# Mutating a minibinder against phosphoglycerate mutase

The target is phosphoglycerate mutase from Candidatus Woesebacteria.

Target sequence: MTYYIFRHGETFFTKNDVPYGDNYETAEIIPEAIPVIEKIGNYLNDKLENNNYTSPFKRSLQTVEIVEKITGKKFIPDVRLSEERVSHAKETLAQMEERLRSFLNDVKKGNPESVAICSHGWPIAAFISIITKDRVTKFDLSCYPKCGVLTVIEGTSLKTLDFN

Starting binder sequence: SAGEAIERFRKFLQTLIKKIKRHGMADDEELIEFLSEVRETLEEMAESGTEEEIKDYYDEVFDILEYRFPDKFDFLMSNR

Predicted starting complex, target first:
């Protein structure tokens, strides 16, 4: 089984290193993100099946819309792929891990050849750790892929592709 | 490995320092002093620390940032 994991496209907030604030769910990708996402879509065009999922956040939905147009494959929104809210303190690391494991357990049913996931920095770092090491710690969240990076996990093999 | 943990921790600190400079937080003397202490400790650990000791120190640093600098913690950990 192959995992294709990528972050939403760049936003005003990621470009400028500032908090989302009230735009946490509604922040949009910037126009400069579009050609980078198209490169991801072109790479995925002959690789995706029908097991594709996205965070319901606007920036993630906009990202997968571009990939959908290129690949002809639909992405299904799933709230378990949402970003963790540090400043609002509504979710612990253990709670985030629990929902991400719940998602992974569901998508493994039926033994798909591939699963594609569009999500956010901390959920992606956690997915990488769960899939490769079956655990997640605060340290595992210290670094996560940039926008424009695709992570590919095949069994025990992990590679990253930087389309920026 | 201990080497990989050190490099990951260094990158984390570099990212924080860049955000602090970019957004004019360098006038917070307590925060700057704390991060200087962290950097010094990390470089000592690079010579003799175990992977577990490095990860435990990261958890301590993370908790201190959250507890002592809560508003800056939210800012520094943003834009994911």
């Amino acid at each position: 089984m192959t995992y294709y994991i990528f972050r939403h496209g760049e936003t005003f907030f990621t470009k400028n290193d500032v908090p989302y604030g009230d735009n946490y769910e509604t922040a949009e990708i910037i126009p400069e993100a579009i050609p980078v996402i198209e490169k991801i879509g072109n790479y995925l065009n002959d690789k995706l099946e029908n097991n594709n999922y996205t965070s319901p956040f606007k920036r993630s939905l906009q990202t997968v819309e571009i990939v959908e147009k290129i690949t002809g494959k639909k992405f299904i929104p799933d709230v378990r792929l949402s970003e963790e809210r540090v400043s609002h303190a509504k979710e612990t690391l253990a709670q985030m891990e629990e929902r991400l494991r719940s998602f992974l357990n569901d998508v493994k049913k039926g033994n798909p050849e591939s699963v594609a996931i569009c999500s956010h920095g901390w959920p992606i770092a956690a997915f990488i750790s769960i899939i490769t090491k079956d655990r997640v710690t605060k340290f595992d969240l210290s670094c996560y892929p940039k926008c424009g990076v695709l992570t590919v996990i095949e069994g025990t093999s992990l590679k990253t592709l930087d389309f920026n | 490995s201990a080497g990989e943990a050190i490099e990951r921790f260094r990158k984390f600190l570099q990212t924080l320092i860049k955000k602090i400079k970019r957004h004019g937080m360098a006038d917070d003397e307590e925060l700057i002093e704390f991060l200087s202490e962290v950097r010094e400790t990390l470089e000592e650990m690079a010579e003799s620390g175990t992977e577990e000791e490095i990860k435990d120190y990261y958890d301590e640093v993370f908790d201190i940032l959250e507890y002592r600098f809560p508003d800056k913690f939210d800012f520094l950990m943003s834009n994911r």

Every structure and binding effect described here is a computational prediction, not a measurement.

## Helices 1 and 3 and the binder's tail

The binder's Y58, in helix 3, lies against the target's K138, F139 and S142. Is Y58S a mutation to keep or to toss?

Toss it; predicted binding worsens. Serine reaches only F139, and the binder's R8 loses hydrogen bonds nearby. The large ring probably covers a surface that serine cannot span.

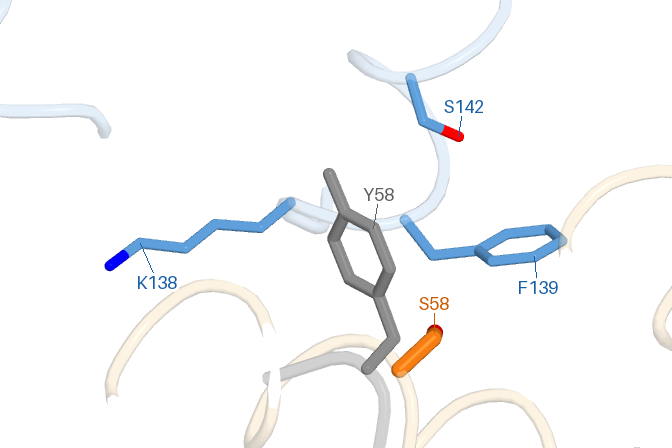
Y58S is shown with the old side chain in gray, the new one in orange, and target K138, F139 and S142 in blue. These views use one predicted model apiece and draw its polar contacts as dashes; the discussion ignores those that don't recur across predictions.

In helix 1, the binder's K11 touches the target's C143. Does K11F make the binder stickier?

No, it is predicted to be about equally sticky, so K11 stays. Phenylalanine finds no lasting partner, which suggests that the lysine's contact matters little.

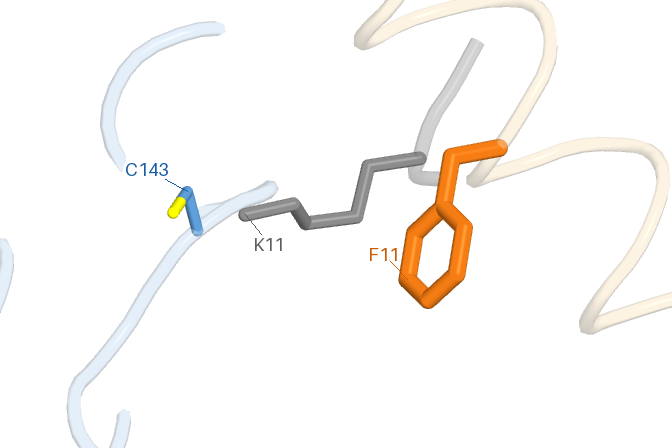
K11F is shown beside target C143.

Binder Y58 covers the target's F139 patch, while R80, ending the binder's tail, forms salt bridges with target E83 and E84. Do Y58Q and R80E together give tighter, looser or the same binding?

Far looser, by prediction. The binder cannot be placed reliably, so no new contacts can be read. Facing acids with another acid and losing the ring could both hurt, but this step does not separate them.

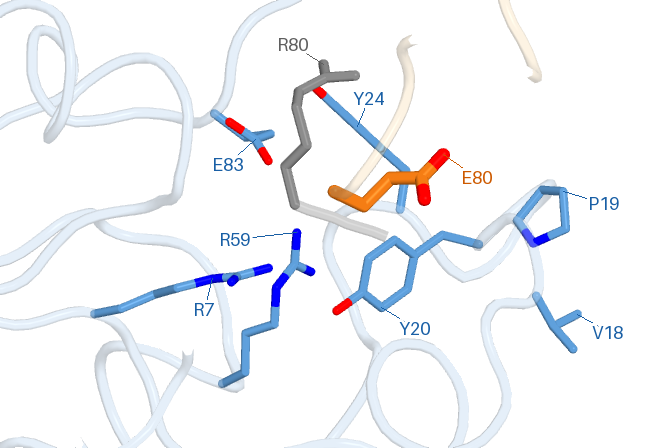
R80E is shown with target residues including R7, Y20, R59 and E83.

Binder R22 contacts target K15 and N16 and pairs with D17, while binder F62 rests on target W122 and K138. Does combining R22T and F62E weaken binding?

Yes, predicted binding falls sharply. T22 has no stable contact, and E62 keeps K138 but loses W122. The lost salt bridge, the lost aromatic packing or both may be responsible.

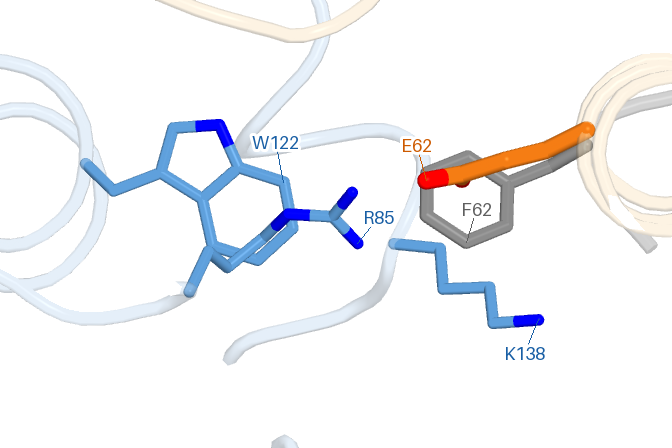
F62E is shown with target R85, W122 and K138.

Y58R replaces the ring on the target's F139 patch, and S78P changes a tail residue touching target P19. Would a colleague be justified in expecting poorer binding from the pair?

Yes, computed binding is much poorer, and no dependable bound arrangement emerges. Arginine may be repelled by target K138, and proline may restrict the tail, though neither is tested alone.

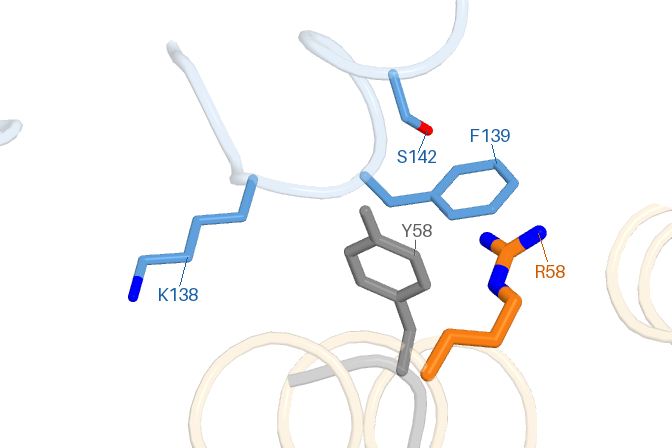
Y58R is shown with target K138, F139 and S142.

In helix 1, binder F12 touches target S142, and binder K19 touches target D17. Do F12E and K19R together improve or worsen binding?

They improve predicted binding, and both enter the working design. E12 still touches S142, while R19 forms a salt bridge with D17. That charge pair is a plausible source of the gain, but the credit cannot be assigned to either mutation alone.

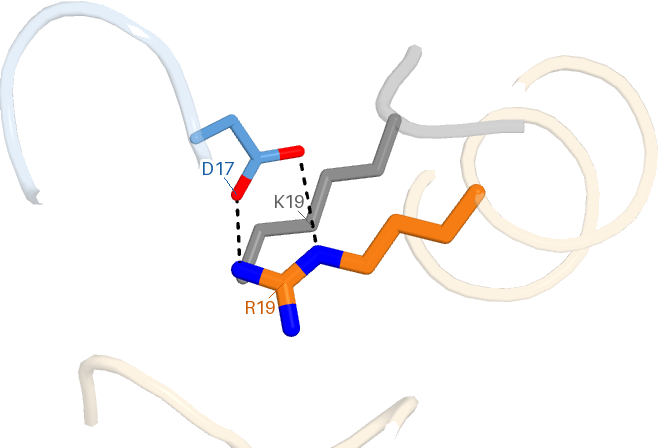
K19R is shown beside target D17.

## The target's K138 to C143 stretch and its P19 loop

Binder D63 forms a salt bridge with target K138. For binding, is D63E worth keeping or better tossed?

Either; predicted binding is about unchanged, and D63 stays. The longer glutamate only grazes K138, so this particular salt bridge may contribute little.

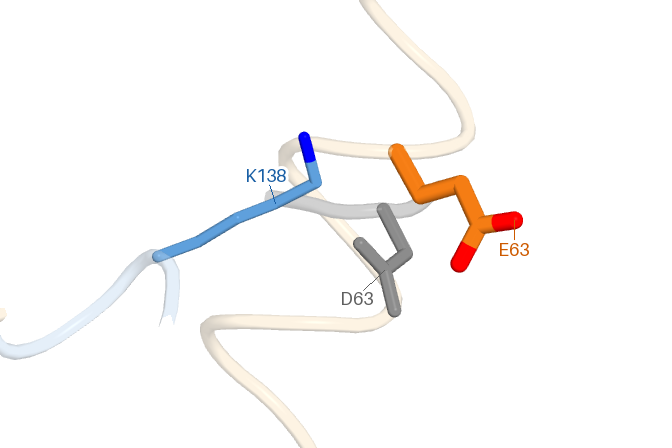
D63E is shown beside target K138.

Binder D59 hydrogen-bonds to the backbone of target K138 and F139, and binder N79 contacts target R7, F13, V18 and Y20. Do D59Y and N79F make the binder stickier?

No, it is expected to be far less sticky, and its position on the target becomes uncertain. Both mutations replace small polar groups with bulky rings, which may crowd either site.

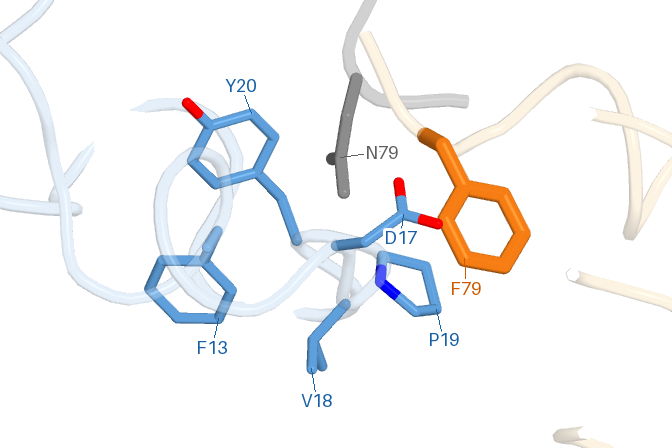
N79F is shown with target F13, D17, V18, P19 and Y20.

The binder's A5 sits against the target's F139. What is the verdict on A5D: tighter, looser or the same?

Looser, in the prediction. D5 still touches F139, but binder R8 and R22 each lose some contact. A charged group is probably a poor neighbor for that nonpolar ring.

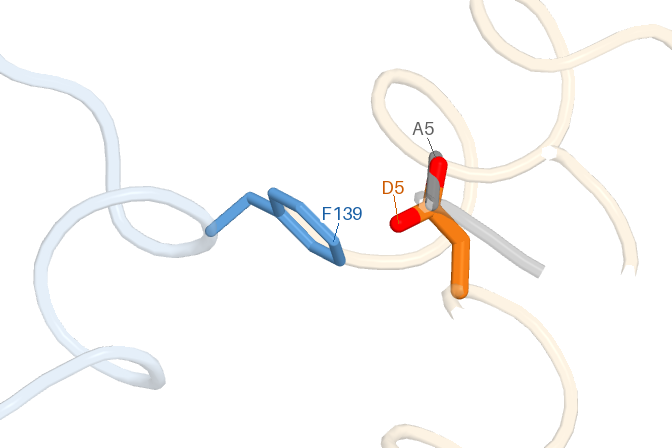
A5D is shown beside target F139.

Binder R8 lies across target F139, S142 and C143, with a hydrogen bond to the S142 backbone. Does R8H weaken binding?

No, it strengthens predicted binding and joins the working design. Histidine keeps those neighbors and bonds to the S142 side chain instead. Its compact ring may fit here better than a long, flexible arginine.

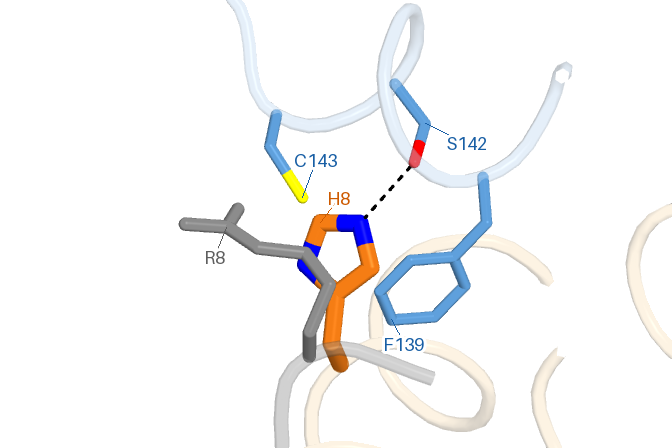
R8H is shown with target F139, S142 and C143.

Binder A5 and K55 both touch target F139. If a colleague thinks A5I with K55Y binds more poorly than the working design, does the prediction agree?

Yes, modelled binding is far poorer. Both new residues still touch F139, but binder D59, D63 and E66 lose contacts with target K138 or F139. Added bulk at either position may displace helix 3.

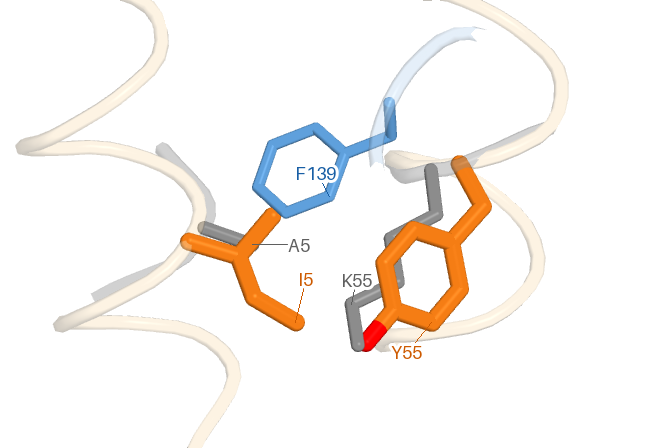
A5I and K55Y are shown with target F139.

## The binder's face toward target D17 and P19

In helix 4, binder F75 leans on target P19. Can you tell whether F75Y improves or worsens binding?

Neither; the prediction looks neutral, and the working design is unchanged. Tyrosine also leans on P19, so the added hydroxyl seems to be tolerated without helping.

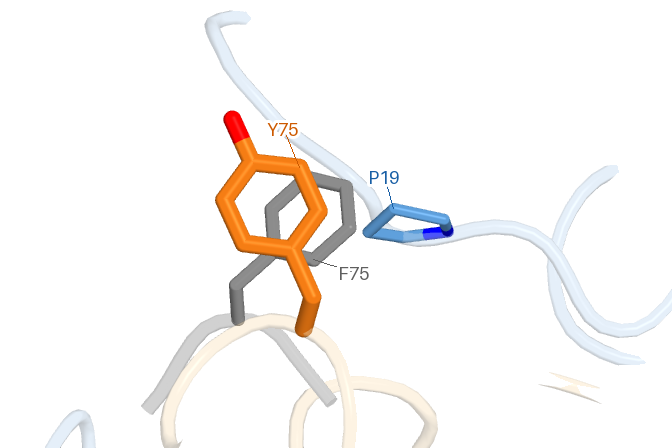
F75Y is shown beside target P19.

The binder's T15 has no persistent contact with the target. Should T15K be kept or tossed?

Either would do, as computed binding hardly moves, and T15 stays. The lysine also finds no steady partner, probably because this position lies outside the contact surface.

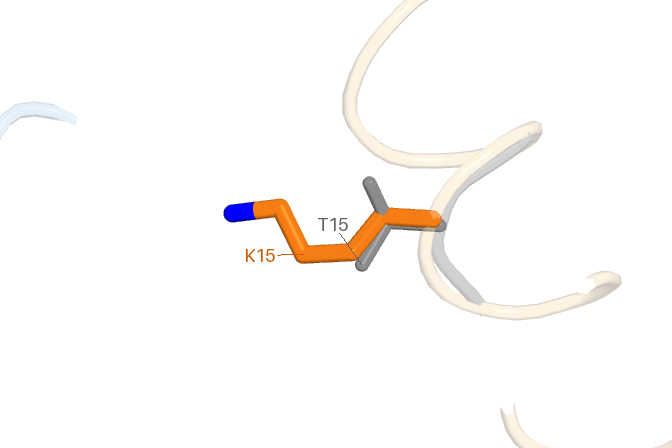
T15K is shown with no target residue near enough to draw.

Binder R19 pairs with target D17, and binder D59 touches target K138 and bonds to the K138 and F139 backbone. Do R19L and D59N make the binder stickier?

No, it is predicted to be less sticky. L19 only brushes target D17 and P19, N59 keeps the backbone bonds, and the tail loses some hydrogen bonds. The missing salt bridge is a likely cause, although D59N may contribute.

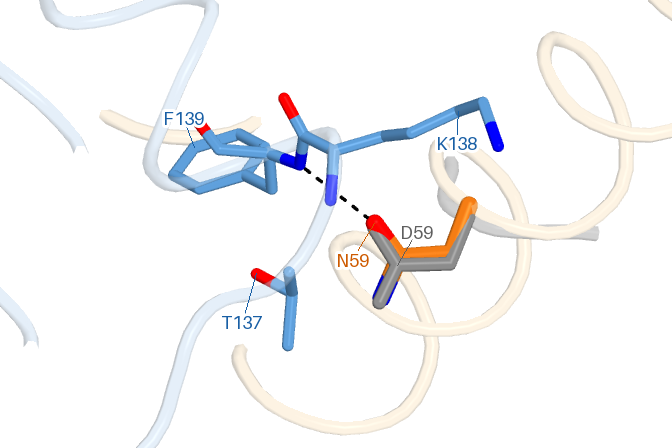
D59N is shown with target T137, K138 and F139.

Binder F75 touches target P19, while binder N79 now hydrogen-bonds to target D17 and, through its own backbone, to R7. Is binding tighter, looser or the same with F75Y and N79G?

Tighter, by prediction, and both are carried forward. The binder shifts, leaving Y75 just grazing target P19 and G79 just grazing Y20, while binder F62 gains contact with target W122. Since F75Y alone is neutral, N79G appears to make the difference, possibly in concert with the tyrosine. The faint local contacts do not explain the gain; glycine's flexibility may let the binder settle better.

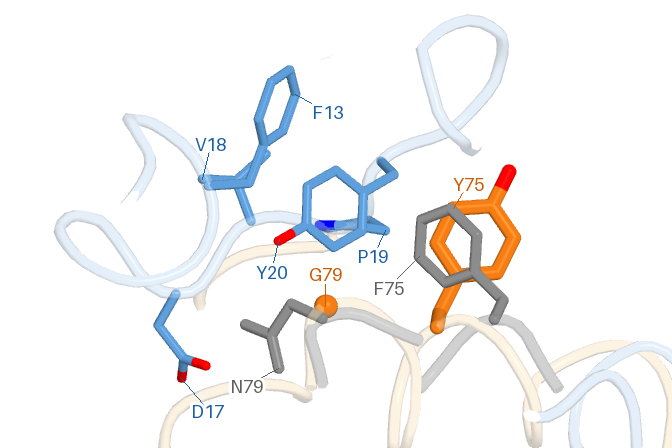
N79G and F75Y are shown with target F13, D17, V18, P19 and Y20.

## The whole interface

The best design carries R8H, F12E, K19R, F75Y and N79G. It is predicted to bind far better than the start, with a confidently modelled interface.

Final binder sequence: SAGEAIEHFRKELQTLIKRIKRHGMADDEELIEFLSEVRETLEEMAESGTEEEIKDYYDEVFDILEYRFPDKFDYLMSGR

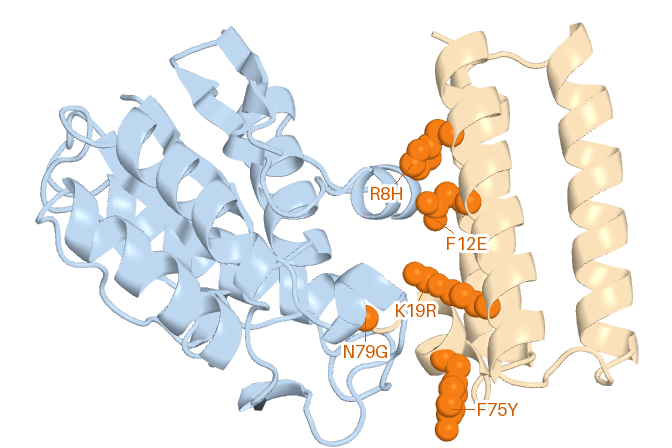
The final complex is shown with the target in pale blue, the binder in pale orange, and side chains that differ from the start as orange spheres.

What does this target want from a binder?

Around target K138, F139, S142 and C143, the predictions favor histidine at binder position 8, a large aromatic residue at 58 and a small, uncharged one at 5. Binder D59 hydrogen-bonds to this patch, and F62 spans target W122 and K138, though neither is mutated alone. Facing target D17, they favor arginine at binder position 19, adopted together with glutamate at 12. In the tail they favor glycine at 79, alongside tyrosine at 75. The substitutions tried at binder positions 11, 15 and 63 make little difference.

The predictions disfavor losing the ring at 58 or placing an acid at 5. Paired mutations also warn, less specifically, against extra bulk at 5 and 55, rings at 59 and 79, acids at 62 and 80, and removing the arginines at 19 and 22. The case for R80 is particularly uncertain, since it holds no steady contact in the final interface.